A leucine on a loop of the target, an integrase from Phyllobacteriaceae, is the landmark of this site: side chains from the nanobody's CDR1 and CDR2 gather around it while CDR3 lies along the neighbouring surface. All structures and binding effects here are computed, and none is measured.

The target sequence, possibly a single domain: MAFEGLKLVAAPKQAPTDPASKRRQRLIMQIDHQLYMAEPENVGRKFRGRWWTIDLDGKPTLSIKYGKVPLELAKGKHAIACSDMTGVVDALKKAREAAIEGTFDSQLTVVSEQVRARFKKGR

The starting nanobody: QLQLVESGGGLVQAGGSMRLSCAASGSITDYVMGWHRQAPGKQRELVAAIKGDRTKYDDSVKGRFTISRDNTKNTVYLQMNSLKVEDTAVYYCARGGPNGEPGWKYWGQGTQVTVSS

A model of the two together, with the target as the first chain:
Amino acid sequence: MAFEGLKLVAAPKQAPTDPASKRRQRLIMQIDHQLYMAEPENVGRKFRGRWWTIDLDGKPTLSIKYGKVPLELAKGKHAIACSDMTGVVDALKKAREAAIEGTFDSQLTVVSEQVRARFKKGR
Amino acid sequence: QLQLVESGGGLVQAGGSMRLSCAASGSITDYVMGWHRQAPGKQRELVAAIKGDRTKYDDSVKGRFTISRDNTKNTVYLQMNSLKVEDTAVYYCARGGPNGEPGWKYWGQGTQVTVSS
Repeated sequence: MAFEGLKLVAAPKQAPTDPASKRRQRLIMQIDHQLYMAEPENVGRKFRGRWWTIDLDGKPTLSIKYGKVPLELAKGKHAIACSDMTGVVDALKKAREAAIEGTFDSQLTVVSEQVRARFKKGR
Repeated sequence: QLQLVESGGGLVQAGGSMRLSCAASGSITDYVMGWHRQAPGKQRELVAAIKGDRTKYDDSVKGRFTISRDNTKNTVYLQMNSLKVEDTAVYYCARGGPNGEPGWKYWGQGTQVTVSS
């Protein structure tokens, strides 16, 4: 047997991750994906789901999203006007730290409930 | 390689009108297109931009200049009315980058517009 001489045990039980922690982790993972796409060697490549668009002055505008919904960053403000891609990366890093600290948690709950309400309505 | 060729520049008296054209060797449909200008001793500046149905103008030309495009001809236009001596510059057509890349990546060689008093 390949594992002879080793003490074999059952996998340790872990507490279930609550839905709010899962939503936070999903947001952080999506921010990390945006940071990957914003790297200089990746800018201009064909990716789907970028959170920034190029405005008519050639400058990027960034939204922090959960699913397809832009999160509110201040009252009535759902986007960040950046001067260049360095600004986009800095804004994504700030959003990542805010997500870790729980700044978006209540919004993530509200957005998640709105998505579920749409699925119930379509039934 | 995308090429942009401007035409329609020249000499015009103040208060006059002029129409610039920019012919592209490839599609412009899904890109930001822009007219820029550079006066002697000044930095190049964005004059007007268009993407789809959206347009943007520099404050100094609002109400006087109109950007438009014909996607079937891959051509962008700048109608310039009520021209002022201050509009004297080399005018450049530009296309933005692909796939969320910021900035202007393709440039024409420029066409001179000279407005005399």

Numbering runs sequentially along each chain rather than by an antibody scheme. The leucine is target L56, and binder V32, A49, R54 and K56 rest against it, with K56 also forming a salt bridge to target D57. In CDR3, N99 lies along the target's G44 to K46 loop, E101 meets target V43, and P102 sits against target I54 and M85. Binder G100 and G103 make backbone hydrogen bonds to target W52 and G58, respectively.

Trial 1 is G100D, and the modelled interaction gets weaker. The binder's glycine bonds to target W52 through its backbone, whereas the aspartate variant cannot be placed reliably. A backbone that comes this close to a target strand may leave little room for a side chain. The start remains the running best.

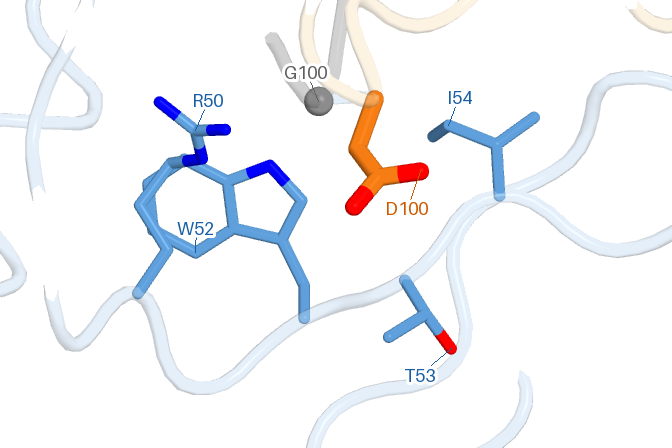
G100D beside target R50, W52, T53 and I54, with the old residue in gray, the new one in orange and the target's residues in blue. These views use one predicted model apiece and draw its polar contacts as dashes; the discussion ignores those that don't recur across predictions.

Trial 2, G100M, also weakens the modelled interaction. The model settles on no dependable arrangement, so the fate of the bond to target W52 is unknown. Methionine is neutral and flexible, which suggests that the trouble at this position goes beyond aspartate's charge, perhaps to size or backbone shape.

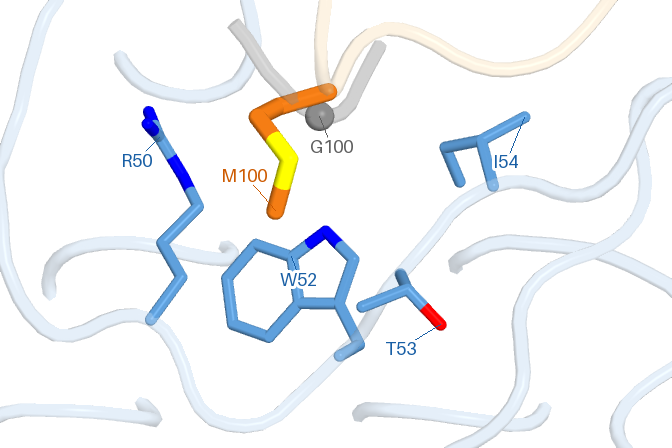
G100M with target R50, W52, T53 and I54.

Trial 3 combines K51V + P98R + N99E, giving a weaker modelled interaction. Binder K51 and P98 only graze target L56 and G44, respectively, but N99 hydrogen bonds to the backbone of target G44 and uses its own backbone to bond to target R50. Glutamate is longer and lacks asparagine's amide donor, so N99E is a reasonable suspect. With an uncertain pose and three swaps at once, that stays a guess.

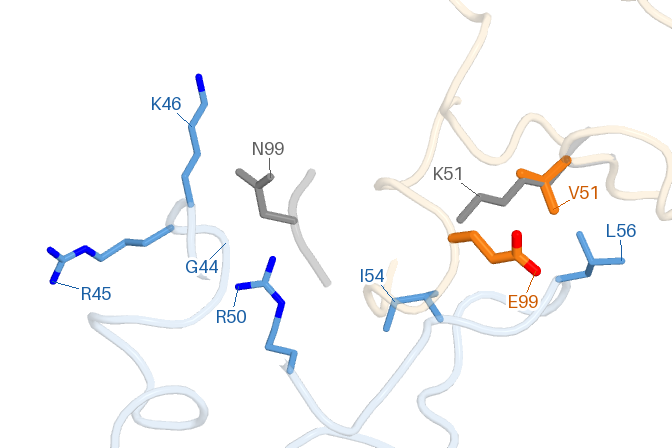
N99E and K51V laid onto the earlier design's pose, near target G44, R45, K46, R50, I54 and L56.

With P98Y in trial 4, the modelled interaction comes out weaker. The binder's proline has only marginal contact with target G44, and the tyrosine variant has no trustworthy placement. There is little direct contact to lose, so the large ring may instead crowd the target loop or disturb CDR3.

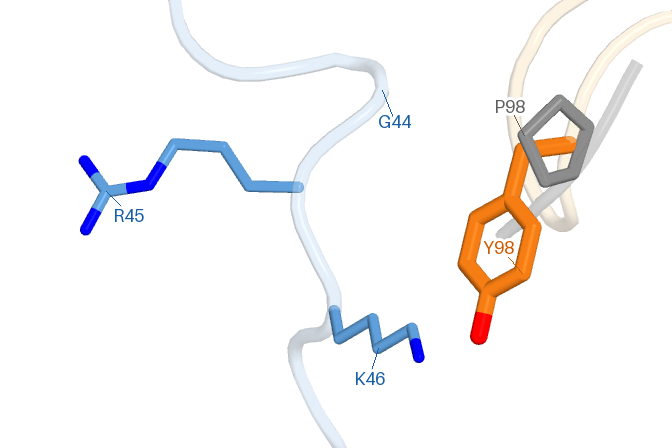
P98Y next to target G44, R45 and K46.

Trial 5 tries P98A, and the modelled interaction gets stronger. Alanine skims target G44 just as proline does, so the contacts do not explain the gain. One reading that also fits the tyrosine result is that CDR3 benefits from shedding proline's backbone constraint, provided the replacement is small. P98A is carried forward.

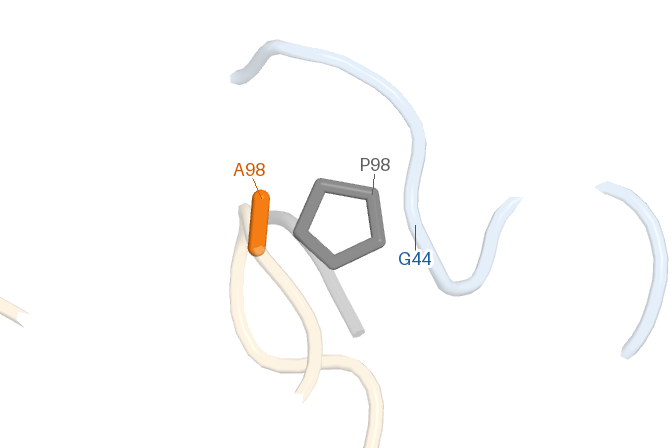
P98A beside target G44.

Trial 6 adds K51R + R54E + W104Y, which strengthens the modelled interaction. In the running best, binder K51 hydrogen bonds to the backbone of target I54, and arginine keeps that bond. Binder R54 has a salt bridge to target D55 in that model, which glutamate gives up while staying against target L56. Where binder W104 only brushes target L56, D57 and G58, tyrosine hydrogen bonds to the L56 backbone, a job its hydroxyl suits.

The binder's unchanged K56 also settles against target D57 and recovers the salt bridge seen at the start. These gains plausibly outweigh the lost charge pair, though no single swap can take the credit. All three join the running best.

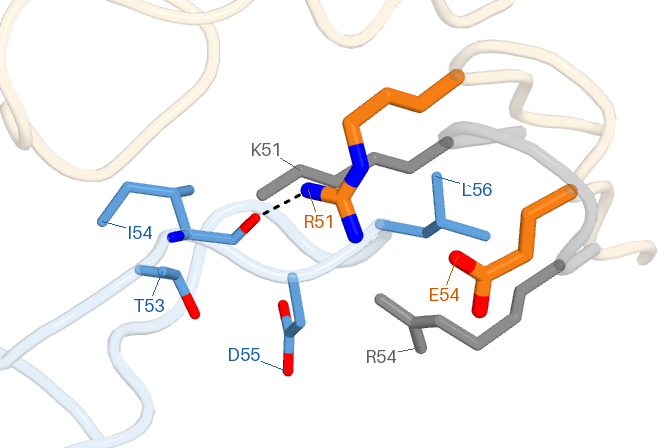
K51R and R54E with target T53, I54, D55 and L56.

In trial 7, N99Q + G100W makes the modelled interaction much weaker. The original pair holds CDR3 to target G44, R50 and W52 through hydrogen bonds, and the variant finds no convincing pose. Glutamine keeps the amide but pushes it one carbon farther out, while tryptophan puts the largest side chain where there was none. Either could spoil a close fit.

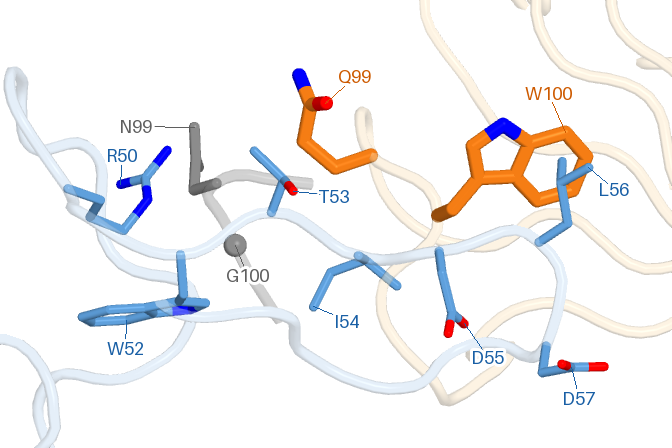
N99Q and G100W laid onto the earlier design's pose, with target R50 and W52 through D57.

Trial 8 pairs G100P + G103Y, and the modelled interaction weakens sharply. Both binder glycines engage the target through their backbones, at W52 and G58, and neither bond can be assessed in the poorly defined complex that results. Proline removes a backbone NH and restricts the chain, and tyrosine adds bulk, so CDR3 may no longer adopt the shape those bonds need.

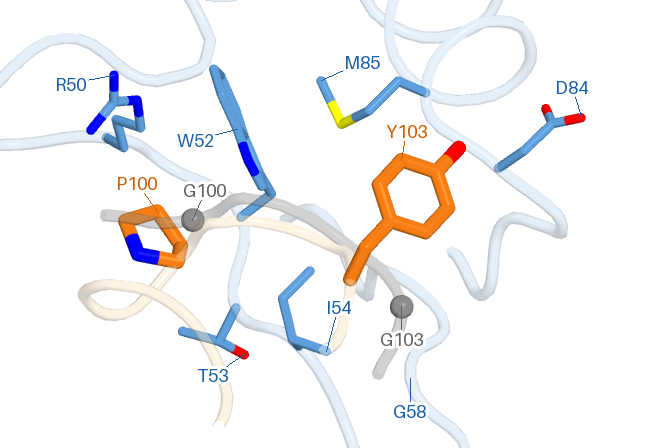
G100P and G103Y among target R50, W52, I54, G58 and M85.

Trial 9, V32I + T55I, yields a stronger modelled interaction. In CDR1, valine touches target L56, and isoleucine, one carbon larger, reaches target I54 as well. Binder position 55 stays at the fringe of target L56 with either residue. Elsewhere, the binder's framework L46 now meets target D57, and its R51 leans on target L56. Fuller hydrophobic packing from I32 is the likelier explanation, although this trial does not separate the swaps. Both are kept.

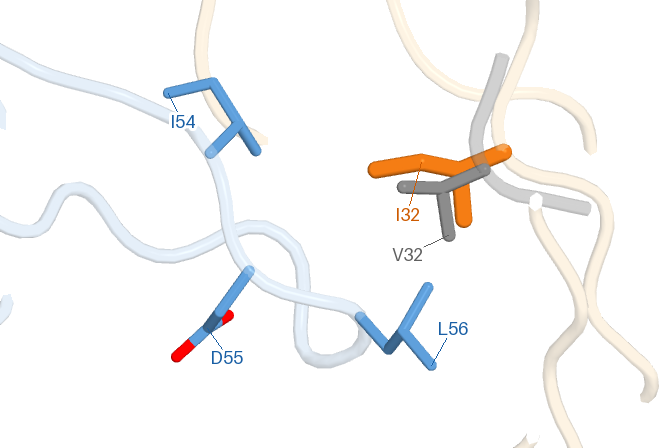
V32I with target I54, D55 and L56.

Trial 10 makes the single swap A49V, and the modelled interaction becomes much weaker. Valine still touches target L56, as alanine does, but its neighbours suffer: binder I32 loses target L56, and binder L46 and K56 lose their packing against target D57. The two extra methyl groups probably act as a wedge in a space that alanine already fills. A larger hydrophobic residue helps only where there is room for it.

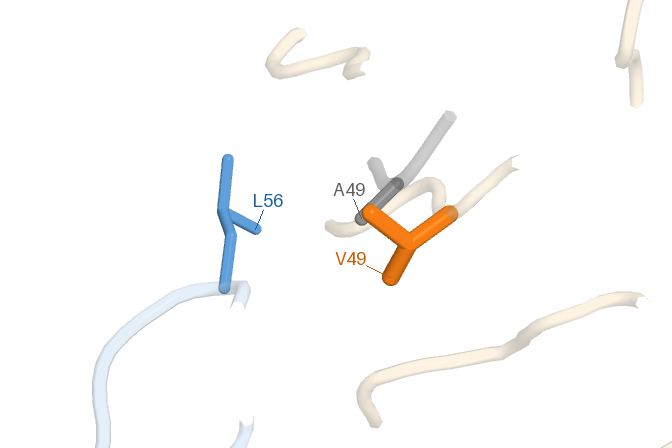
A49V against target L56.

For trial 11, I55T + A98G + Y104F leaves the modelled interaction about unchanged. Binder positions 55 and 98 remain peripheral, near target L56 and G44, respectively. Phenylalanine lacks the hydroxyl and loses the hydrogen bond to the backbone of target L56, keeping only glancing contact. That bond therefore seems to be worth little, unless the other swaps offset its loss. The running best keeps I55, A98 and Y104.

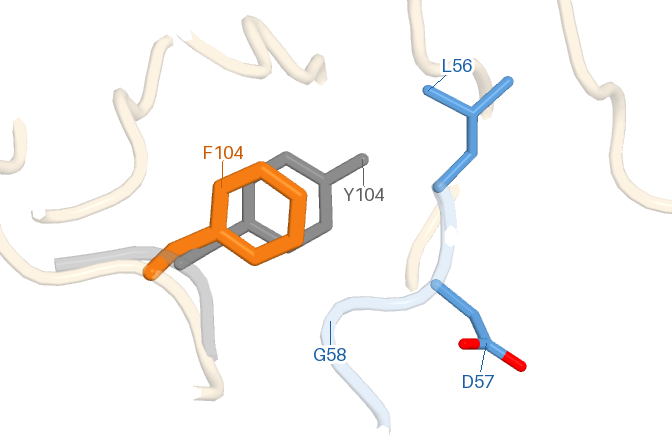
Y104F near target L56, D57 and G58.

Trial 12 brings R51M + K56M + G103H, and a far weaker modelled interaction follows. In the running best, these binder residues supply the hydrogen bond to target I54, the salt bridge to target D57 and the backbone bond to target G58. The variant's position on the target is unresolved. Methionine can mimic the greasy stem of arginine or lysine but not the charged tip, and histidine may crowd the glycine's site. Their shares of the loss cannot be separated.

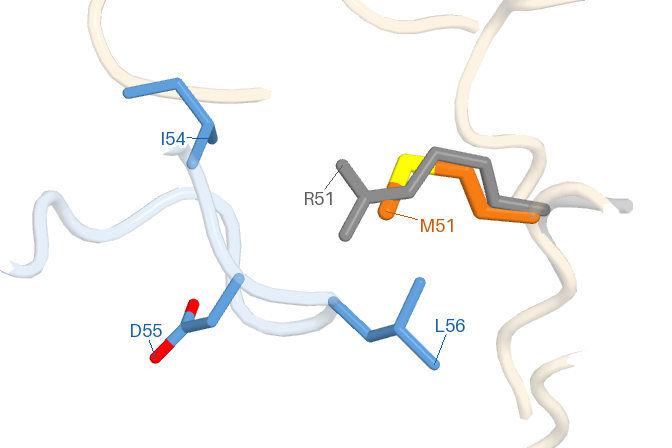
R51M laid onto the earlier design's pose, beside target I54, D55 and L56.

Under I55G + P102L in trial 13, the modelled interaction is much weaker. Binder I55 hardly reaches target L56, whereas P102 nestles against the hydrophobic target residues I54 and M85. No reliable pose emerges for the variant. Leucine is hydrophobic too, but it lacks the compact ring that may both fit this patch and shape CDR3. Glycine could also loosen CDR2.

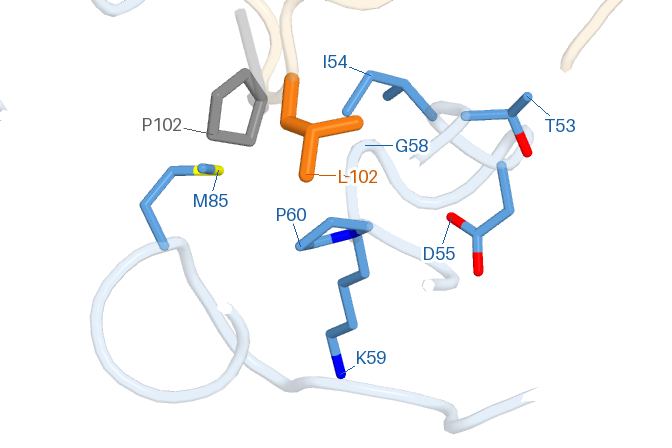
P102L with target I54, G58, P60, M85 and nearby residues.

Trial 14 is I55V alone, and the modelled interaction holds about level. Either side chain makes only faint contact with target L56, so trimming a carbon changes little. Together with trial 11, this suggests that binder position 55 accepts any of the beta-branched residues. The running best stays as it is.

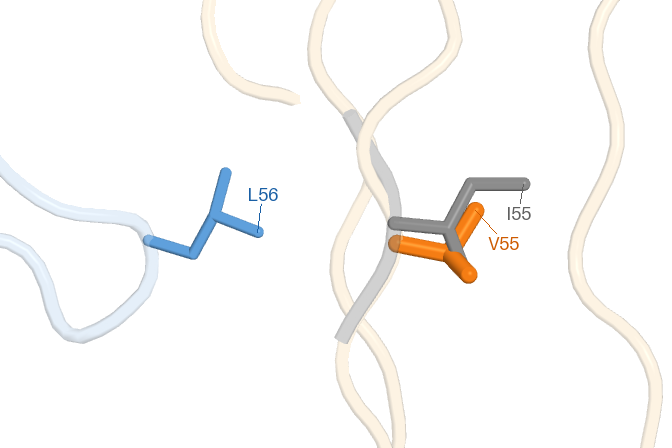
I55V near target L56.

Trial 15 tests I32V + P102L, which greatly weakens the modelled interaction. Both original binder residues touch target I54, with I32 also on target L56 and P102 on target M85, and the variant cannot be positioned with any certainty. Earlier designs carry V32 and still have a defined interface, while both variants with L102 lack one. Suspicion thus falls on P102L, though it is not tested alone.

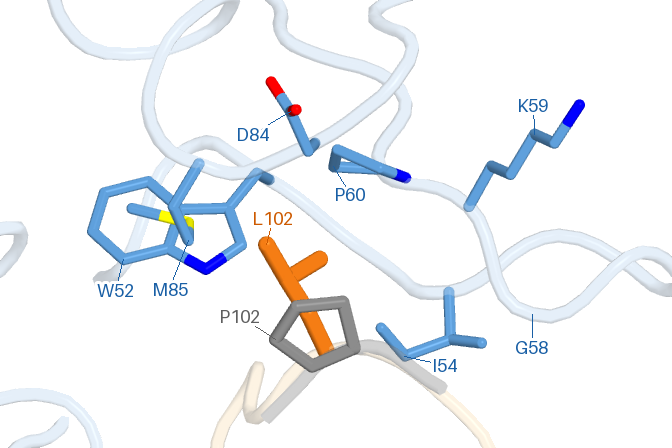
P102L among target W52, I54, G58, P60 and M85.

In trial 16, N99D + G100A + G103K leaves the modelled interaction far weaker. The hydrogen bonds these binder positions make to target G44, R50, W52 and G58 give way to an ill-defined pose. Aspartate has asparagine's shape but no side-chain donor for a backbone carbonyl, and both glycines gain side chains. The result fits the earlier losses at these positions without singling out a cause.

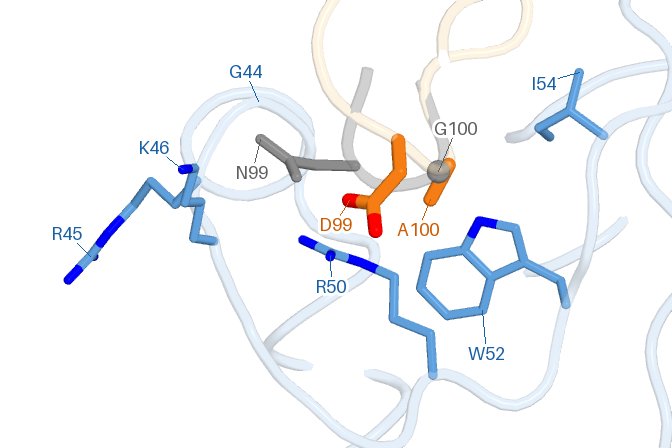
N99D and G100A with target G44, R45, K46, R50, W52 and I54.

The best design overall is the one from trial 9, which differs from the start by V32I + K51R + R54E + T55I + P98A + W104Y. Its modelled interaction is much stronger than the start's, and its interface is predicted with confidence.

Its sequence: QLQLVESGGGLVQAGGSMRLSCAASGSITDYIMGWHRQAPGKQRELVAAIRGDEIKYDDSVKGRFTISRDNTKNTVYLQMNSLKVEDTAVYYCARGGANGEPGYKYWGQGTQVTVSS

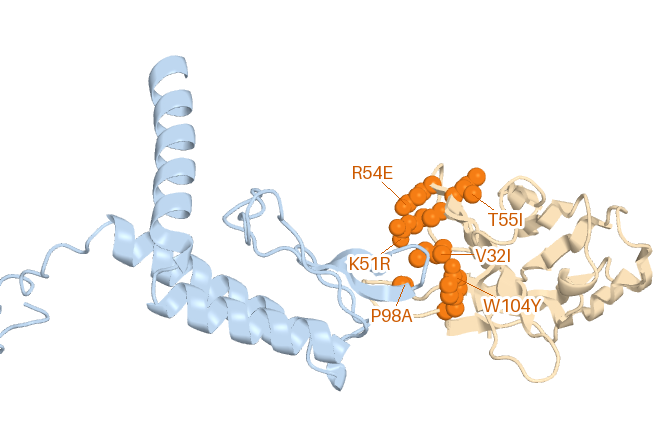
The whole final complex, with the target in pale blue, the binder in pale orange and the side chains that differ from the start as orange spheres.

For this target, the predictions favor a snug hydrophobic surround for its L56 and I54, with isoleucine at binder position 32 and a side chain as small as alanine at 49. At the rim, they favor long, positively charged binder residues: R51 to reach the backbone of target I54, and K56 to pair with target D57. In CDR3, they favor asparagine at 99 for the target's G44 loop, glycines at 100 and 103 for backbone bonds to target W52 and G58, and proline at 102 against target I54 and M85.

There appears to be more freedom at binder position 55 among beta-branched residues, at 98 between alanine and glycine, and at 104 between tyrosine and phenylalanine. Single swaps argue most directly against bulk at binder positions 49 and 98 and against a side chain at 100. Combined swaps also argue against replacing the binder's N99, P102 or G103, or stripping the charges from its R51 and K56.